Mutating a nanobody against a thioredoxin-like protein

The target was a thioredoxin-like fold domain-containing protein from Chloroflexota, possibly a single domain of it: MLPLRVYVSATCTVCKYTYELIERLRTIRPDYPVEVIDLDQDSSKRPAFVFGTPTYVVGETVIALGNPELSTLLAWLDHIARVSI

The starting binder was a 120-residue nanobody (VHH): QVQLQESGGGLVQPGGSLRLSCAASGLTSSNYDASWYRQAPGKERELVATTPPLTGTTQYADSVKGRFTISRDNAKNTVSLQMNSLKPEDTAVYYCNLFQLRTGSPNEYWGQGTQVTVSS

Structure prediction before any mutation:
């Protein structure tokens, strides 16, 4: 499965909710690989298509700008897993 | 409400061809992944083909590579599966699946299925 990458930063006022959402996701789908990328610590890791934070990405596809509902995020991950052949 | 209608199934001899079609109504954009799945009697539903619209590449199950082609017409919101060189092992109910690439719910839609039977 392609990992979920979540880009965050110190200037992101809503990223505390991002961390809460990721913790809930890890509880429900402990098998799904999740990478949290803090752009203030690793600014060289910013892809050209990431313009703000939080940004949720699988492969090269932005699946959410801002914090999505947990059910929406799970539906995305389930879909990605099914079509990753 | 989004509704999917499959058509084009039927009975064909081995080596024959069929073209399945999936007409989507109620869609407001072409921003969706389109897929075909199939389920044979006594087997789990399996992915046959998928075509992402914005990134990634069209993918096929190994068992159908070179024989099946997925295509889409965004102006008509239709998705097709051209099936050539059909084998008895391709006998199944075929399902159209759309996954909308936007936040919100619901994101996923399924058709009712269309039967394909490959038999002499």
């Amino acid at each position: 499965m392609l990992p979920l990458r979540v880009y965050v930063s110190a200037t992101c006022t809503v990223c505390k909710y991002t961390y809460e959402l990721i913790e809930r996701l890890r509880t429900i789908r402990p098998d799904y690989p999740v990478e949290v990328i803090d752009l203030d610590q690793d600014s060289s890791k910013r892809p050209a298509f990431v313009f703000g934070t939080p940004t949720y990405v699988v492969g090269e596809t932005v699946i959410a700008l801002g914090n999505p509902e947990l059910s929406t995020l799970l539906a995305w991950l389930d879909h990605i897993a099914r079509v990753s052949i | 409400q989004v509704q999917l209608q499959e058509s084009g199934g039927g009975l064909v001899q081995p080596g024959g061809s069929l073209r399945l079609s999936c007409a989507a109504s109620g869609l407001t954009s072409s921003n969706y992944d389109a897929s075909w799945y199939r389920q044979a009697p006594g087997k789990e539903r399996e992915l046959v083909a998928t075509t992402p619209p914005l990134t990634g590449t069209t993918q096929y199950a190994d068992s159908v590579k070179g024989r099946f082609t997925i295509s889409r017409d965004n102006a008509k919101n239709t998705v097709s599966l051209q099936m050539n060189s059909l084998k008895p092992e391709d006998t199944a109910v075929y399902y159209c699946n759309l996954f909308q690439l936007r936040t919100g719910s619901p994101n996923e839609y399924w058709g009712q299925g269309t039967q394909v039977t490959v038999s002499s």

The site spanned a helical stretch of the target from T72 to V83, the nearby loop residue I85, and a strand that includes T61 to L65. Residues are numbered sequentially along each chain, not by an antibody scheme. All structures here were modeled, and every statement about binding is a prediction drawn from those models, not a measurement.

At the start, binder F99 and L101 in CDR3 lay against the target helix, while E108 formed a salt bridge with target R82. Binder D33 in CDR1 hydrogen-bonded to target H79, and framework residue Y37 to target R82. Binder L47, T50 and Q59 covered the patch formed by target V83 and I85. Each trial was compared with the parent sequence, meaning the best design up to that point.

The first trial, E108Y, was predicted to diminish binding sharply. In the parent sequence, this CDR3 glutamate paired with the positive charge of target R82. Tyrosine can form hydrogen bonds, but it is neutral and much bulkier, so it cannot reproduce a salt bridge. The variant could not be placed reliably on the target, and the lost charge pairing is a likely reason.

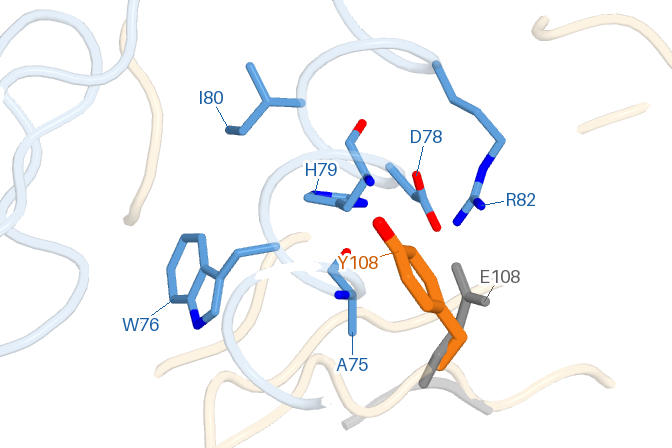
E108Y laid onto the parent's pose near target W76, H79 and R82, with the old side chain gray, the new one orange and target residues blue. Here and below, any dashes link polar atoms that lie close in one sampled model; the discussion ignores those that don't recur across predictions.

With D33G, predicted binding was also greatly diminished. The CDR1 aspartate had both rested against target H79 and hydrogen-bonded to it. Glycine has no side chain to do either job, and it makes a loop more flexible. No dependable pose emerged, which suggests that the contact with the histidine helped to position the binder.

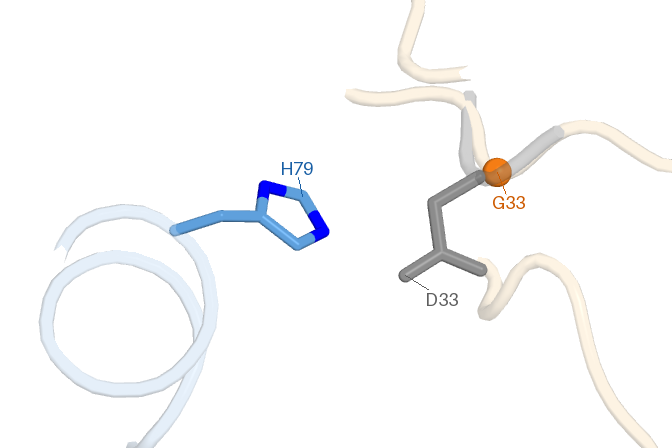
D33G overlaid on the parent's pose beside target H79.

T103R was predicted to diminish binding. Binder T103, in CDR3, only grazed target I63, A64 and T72, and the arginine variant had no well-defined pose. Such light contacts explain little, although a long, charged side chain may be hard to accommodate beside this largely nonpolar surface.

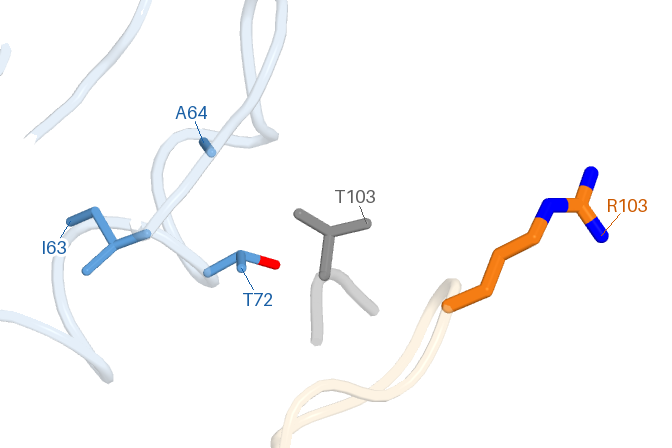
T103R superimposed on the parent's pose, with target I63, A64 and T72.

The trial of T103Q likewise diminished predicted binding. Glutamine is neutral, yet it too left the model uncertain of where the binder sat, so charge alone could not account for both results. Both replacements are longer than threonine, hinting that a compact residue suited the space near target I63 and A64.

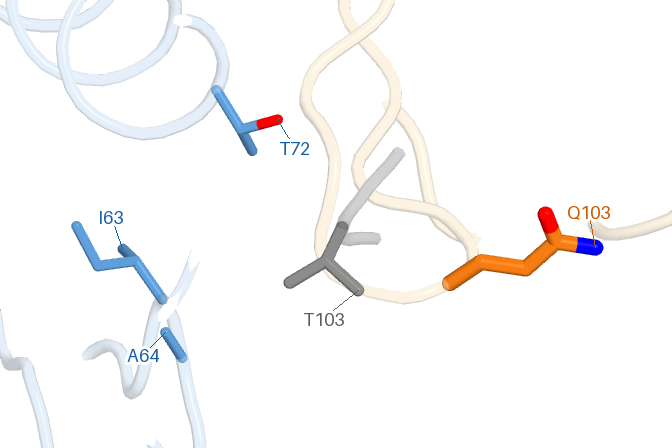
T103Q placed on the parent's pose near target I63, A64 and T72.

For F99S, the prediction was that binding would diminish steeply. The binder's phenylalanine ring lay across target A75, W76 and H79, a surface that offers a small methyl group beside aromatic rings. Serine is too short and polar to cover it. The variant's placement was unreliable, consistent with the loss of a hydrophobic anchor.

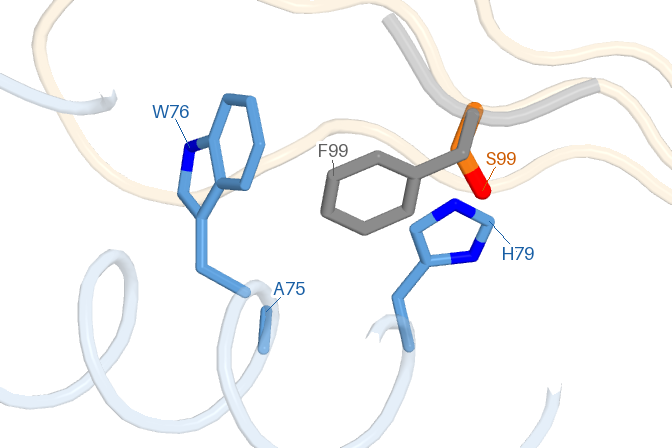
F99S set onto the parent's pose against target A75, W76 and H79.

T50M was predicted to boost binding. This CDR2 position touched target V83 both before and after the mutation, so the gain did not come from a new partner. Methionine is longer, more flexible and less polar than threonine, and it probably covered the valine more fully. The variant became the parent sequence.

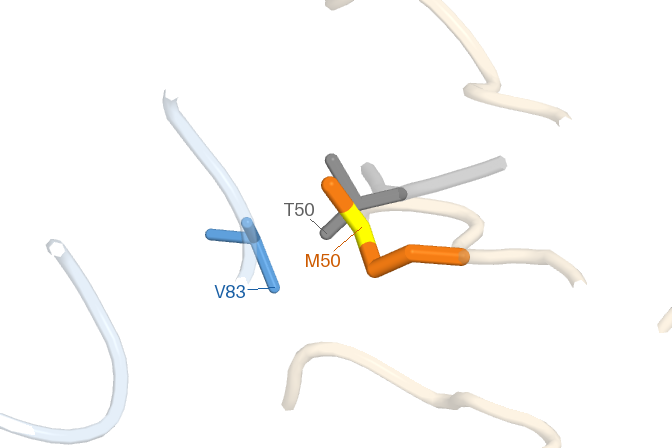
T50M next to target V83.

Adding P52V boosted predicted binding further. The CDR2 proline had made no consistent contact with the target, whereas valine joined binder M50 against target V83. The pose also shifted: binder L54 came to rest on target I80, and binder Y37 lost its hydrogen bond to target R82. The added nonpolar contact plausibly outweighed that loss, though releasing proline's backbone constraint may also have helped. The parent sequence now carried T50M/P52V.

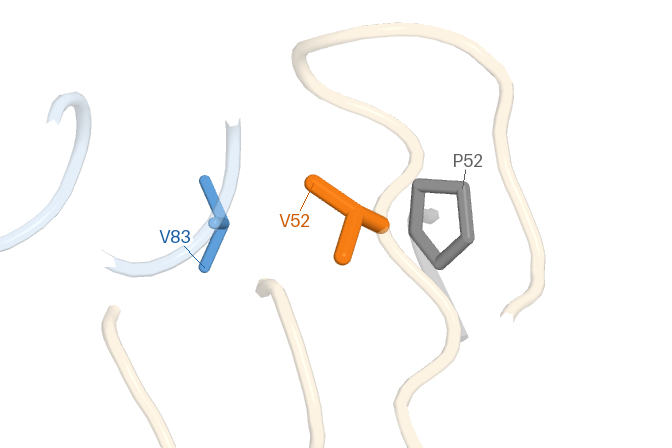
P52V beside target V83, with the old binder laid onto the new pose.

On this background, T103I was predicted to diminish binding greatly. Binder T103 now sat against target V62 and I63, and isoleucine contacted V62 and A64 instead. Elsewhere, binder L54 gained contact with target T61, and binder P106 with target W76. These contacts do not explain so large a drop. Isoleucine is, however, larger than threonine, like the earlier replacements, and it lacks the hydroxyl.

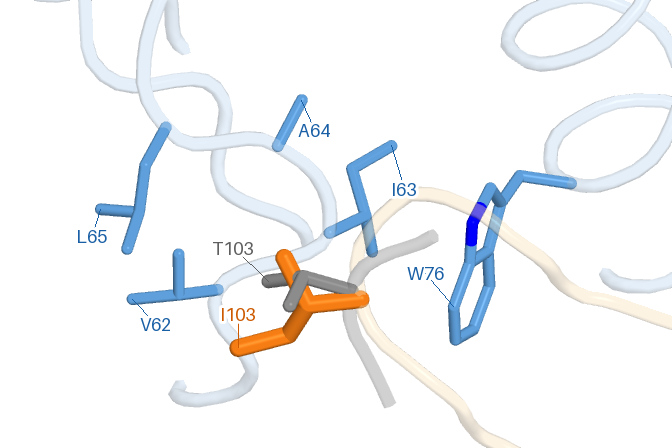
T103I among target V62, I63, A64, L65 and W76.

A large drop was predicted for L101F, too. Binder L101 leaned on the indole ring of target W76, and another aromatic ring might seem a natural partner. The variant, however, yielded no trustworthy pose. Phenylalanine is larger and flatter than leucine and may have fitted the available space poorly.

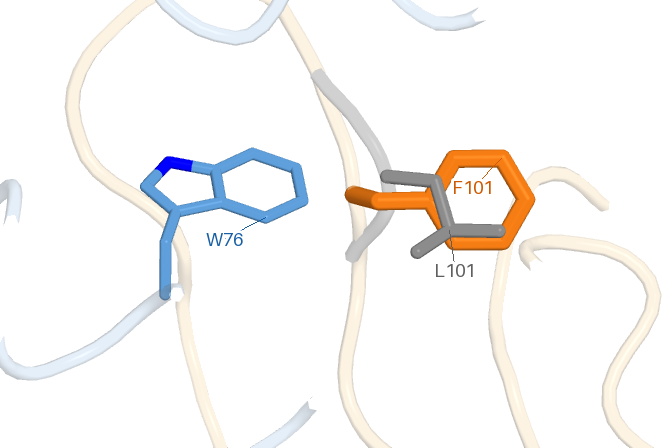
L101F beside target W76.

L101Q was predicted to diminish binding severely. Glutamine is closer to leucine in size, but it brings a polar amide to a position that had lain against target W76. Its binding mode also remained unresolved. Together, these substitutions suggested that both shape and nonpolar character mattered here.

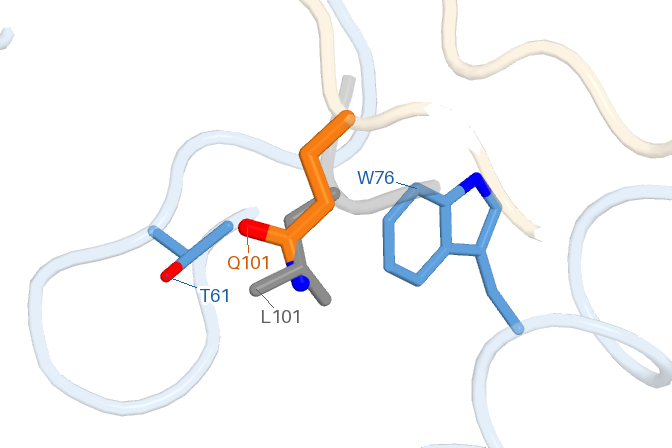
L101Q with target T61 and W76.

In the trial of F99L, predicted binding was heavily diminished. Leucine kept the position hydrophobic, but the model could not settle on a placement for the variant. Since serine had also fared badly, covering target A75, W76 and H79 seemed to require the breadth and flat face of a ring.

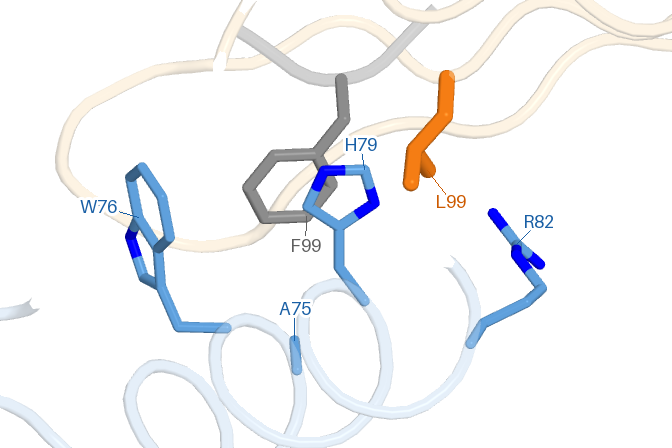
F99L near target A75, W76, H79 and R82.

G104N was predicted to boost binding. The CDR3 glycine had merely brushed target I63 and T72. Asparagine lay against target A64 and hydrogen-bonded to the backbone of target L65, while its own backbone bonded to that of target I63. Its neighbor, binder T103, lost contact with I63 but gained a hydrogen bond to the backbone of target V62 and contact with L65. Binder L54 also reached target T61.

An exposed strand edge offers backbone groups that can accept or donate hydrogen bonds, even when its side chains are hydrophobic. The short polar asparagine probably helped fasten CDR3 along this edge. The mutation was kept, making T50M/P52V/G104N the parent sequence.

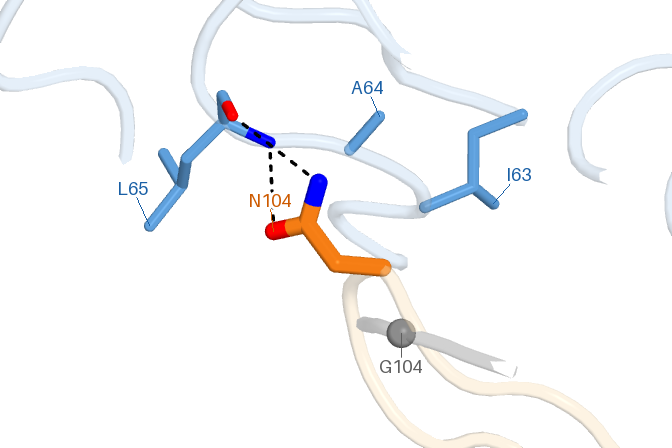
G104N alongside target I63, A64 and L65.

Tried again in this setting, T103I was predicted to diminish binding, though less severely than before. Isoleucine preserved the threonine's contacts with target V62, A64 and L65 but lost the hydrogen bond to the V62 backbone. That loss is a plausible cost here. It cannot explain the earlier results, when the bond was absent, so threonine's small size probably mattered as well.

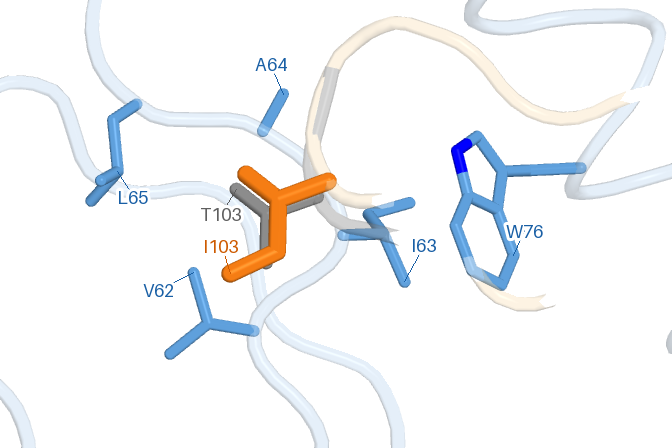
T103I with target V62, I63, A64, L65 and W76.

Repeating L101F on the new parent sequence strongly diminished predicted binding. This time the phenylalanine could be seen against target W76, where leucine had been, but binder T103 lost its packing against target V62. The larger ring may have nudged the loop away from its best fit on the strand.

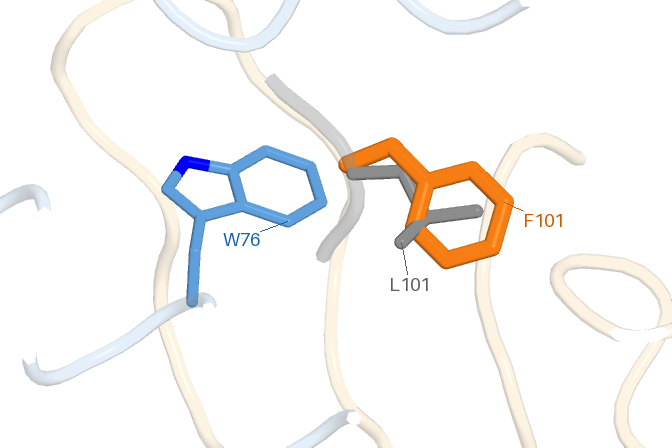
L101F against target W76.

P106L was predicted to diminish binding by a wide margin. The CDR3 proline sat against target T72 and W76, whereas leucine contacted A75, W76 and H79. New contacts appeared: binder L54 touched target W76, the backbone of binder S105 hydrogen-bonded to W76, and binder Q59 bonded to the backbone of target I85. However, binder F99 lost W76, and binder T103 lost both its hydrogen bond and its packing with target V62. Proline's rigidity probably held CDR3 in a shape that served helix and strand together, and the new contacts did not appear to compensate.

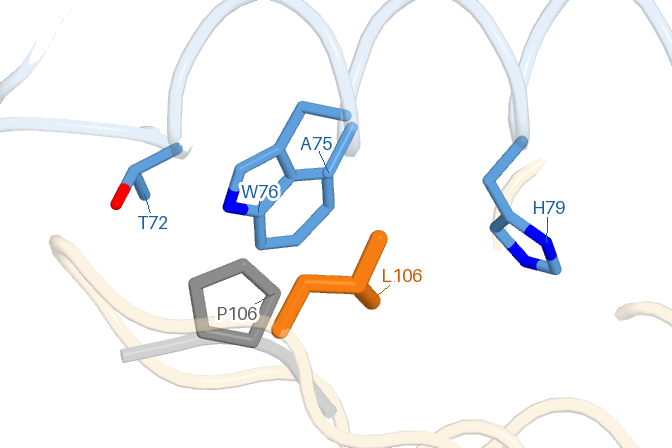
P106L near target T72, A75, W76 and H79.

With L101M, binding was predicted to diminish, although less than with phenylalanine or glutamine. Methionine still touched target W76, so the contacts alone do not explain the decline. Its flexible, unbranched chain may have fitted the indole less snugly than leucine did. The parent sequence was retained.

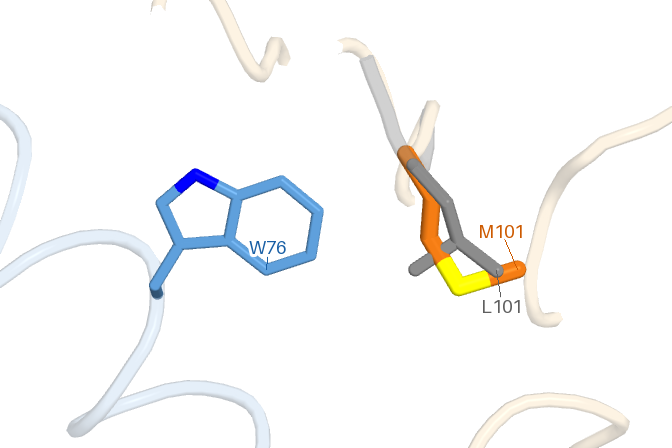
L101M next to target W76.

The best design overall carried T50M/P52V/G104N and was predicted to bind far better than the starting nanobody. Its interface was modeled with confidence, and the hydrogen bond from binder Y37 to target R82 was present again.

Its sequence was: QVQLQESGGGLVQPGGSLRLSCAASGLTSSNYDASWYRQAPGKERELVAMTVPLTGTTQYADSVKGRFTISRDNAKNTVSLQMNSLKPEDTAVYYCNLFQLRTNSPNEYWGQGTQVTVSS

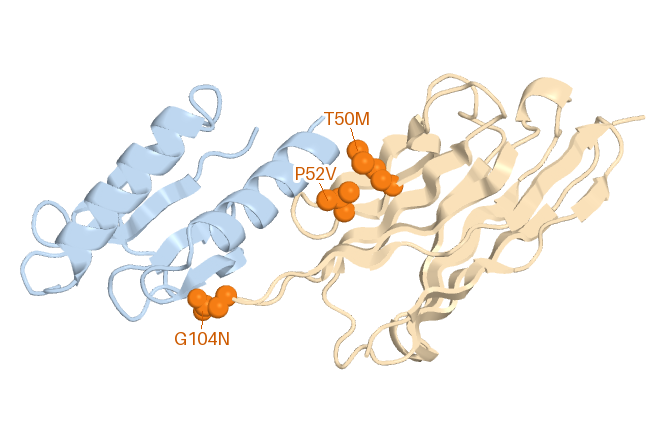
The final complex, with the target pale blue, the binder pale orange and side chains that differ from the start as orange spheres.

For this target, the predictions favor a binder that grips the helix and the neighboring strand together. On the helix, they favor an aromatic ring at binder position 99 across target A75, W76 and H79, leucine at 101 against W76, and proline at 106 beside T72 and W76. Acidic residues at binder positions 33 and 108 suit target H79 and R82, respectively. Nonpolar side chains at binder positions 50, 52 and 54 cover target V83 and I80. Along the strand, the predictions favor short polar residues, threonine at 103 and asparagine at 104, that hydrogen-bond to the backbone of target V62, I63 and L65. They disfavor removing either acidic side chain, shrinking F99, enlarging T103, or exchanging L101 or P106, even for another hydrophobic residue.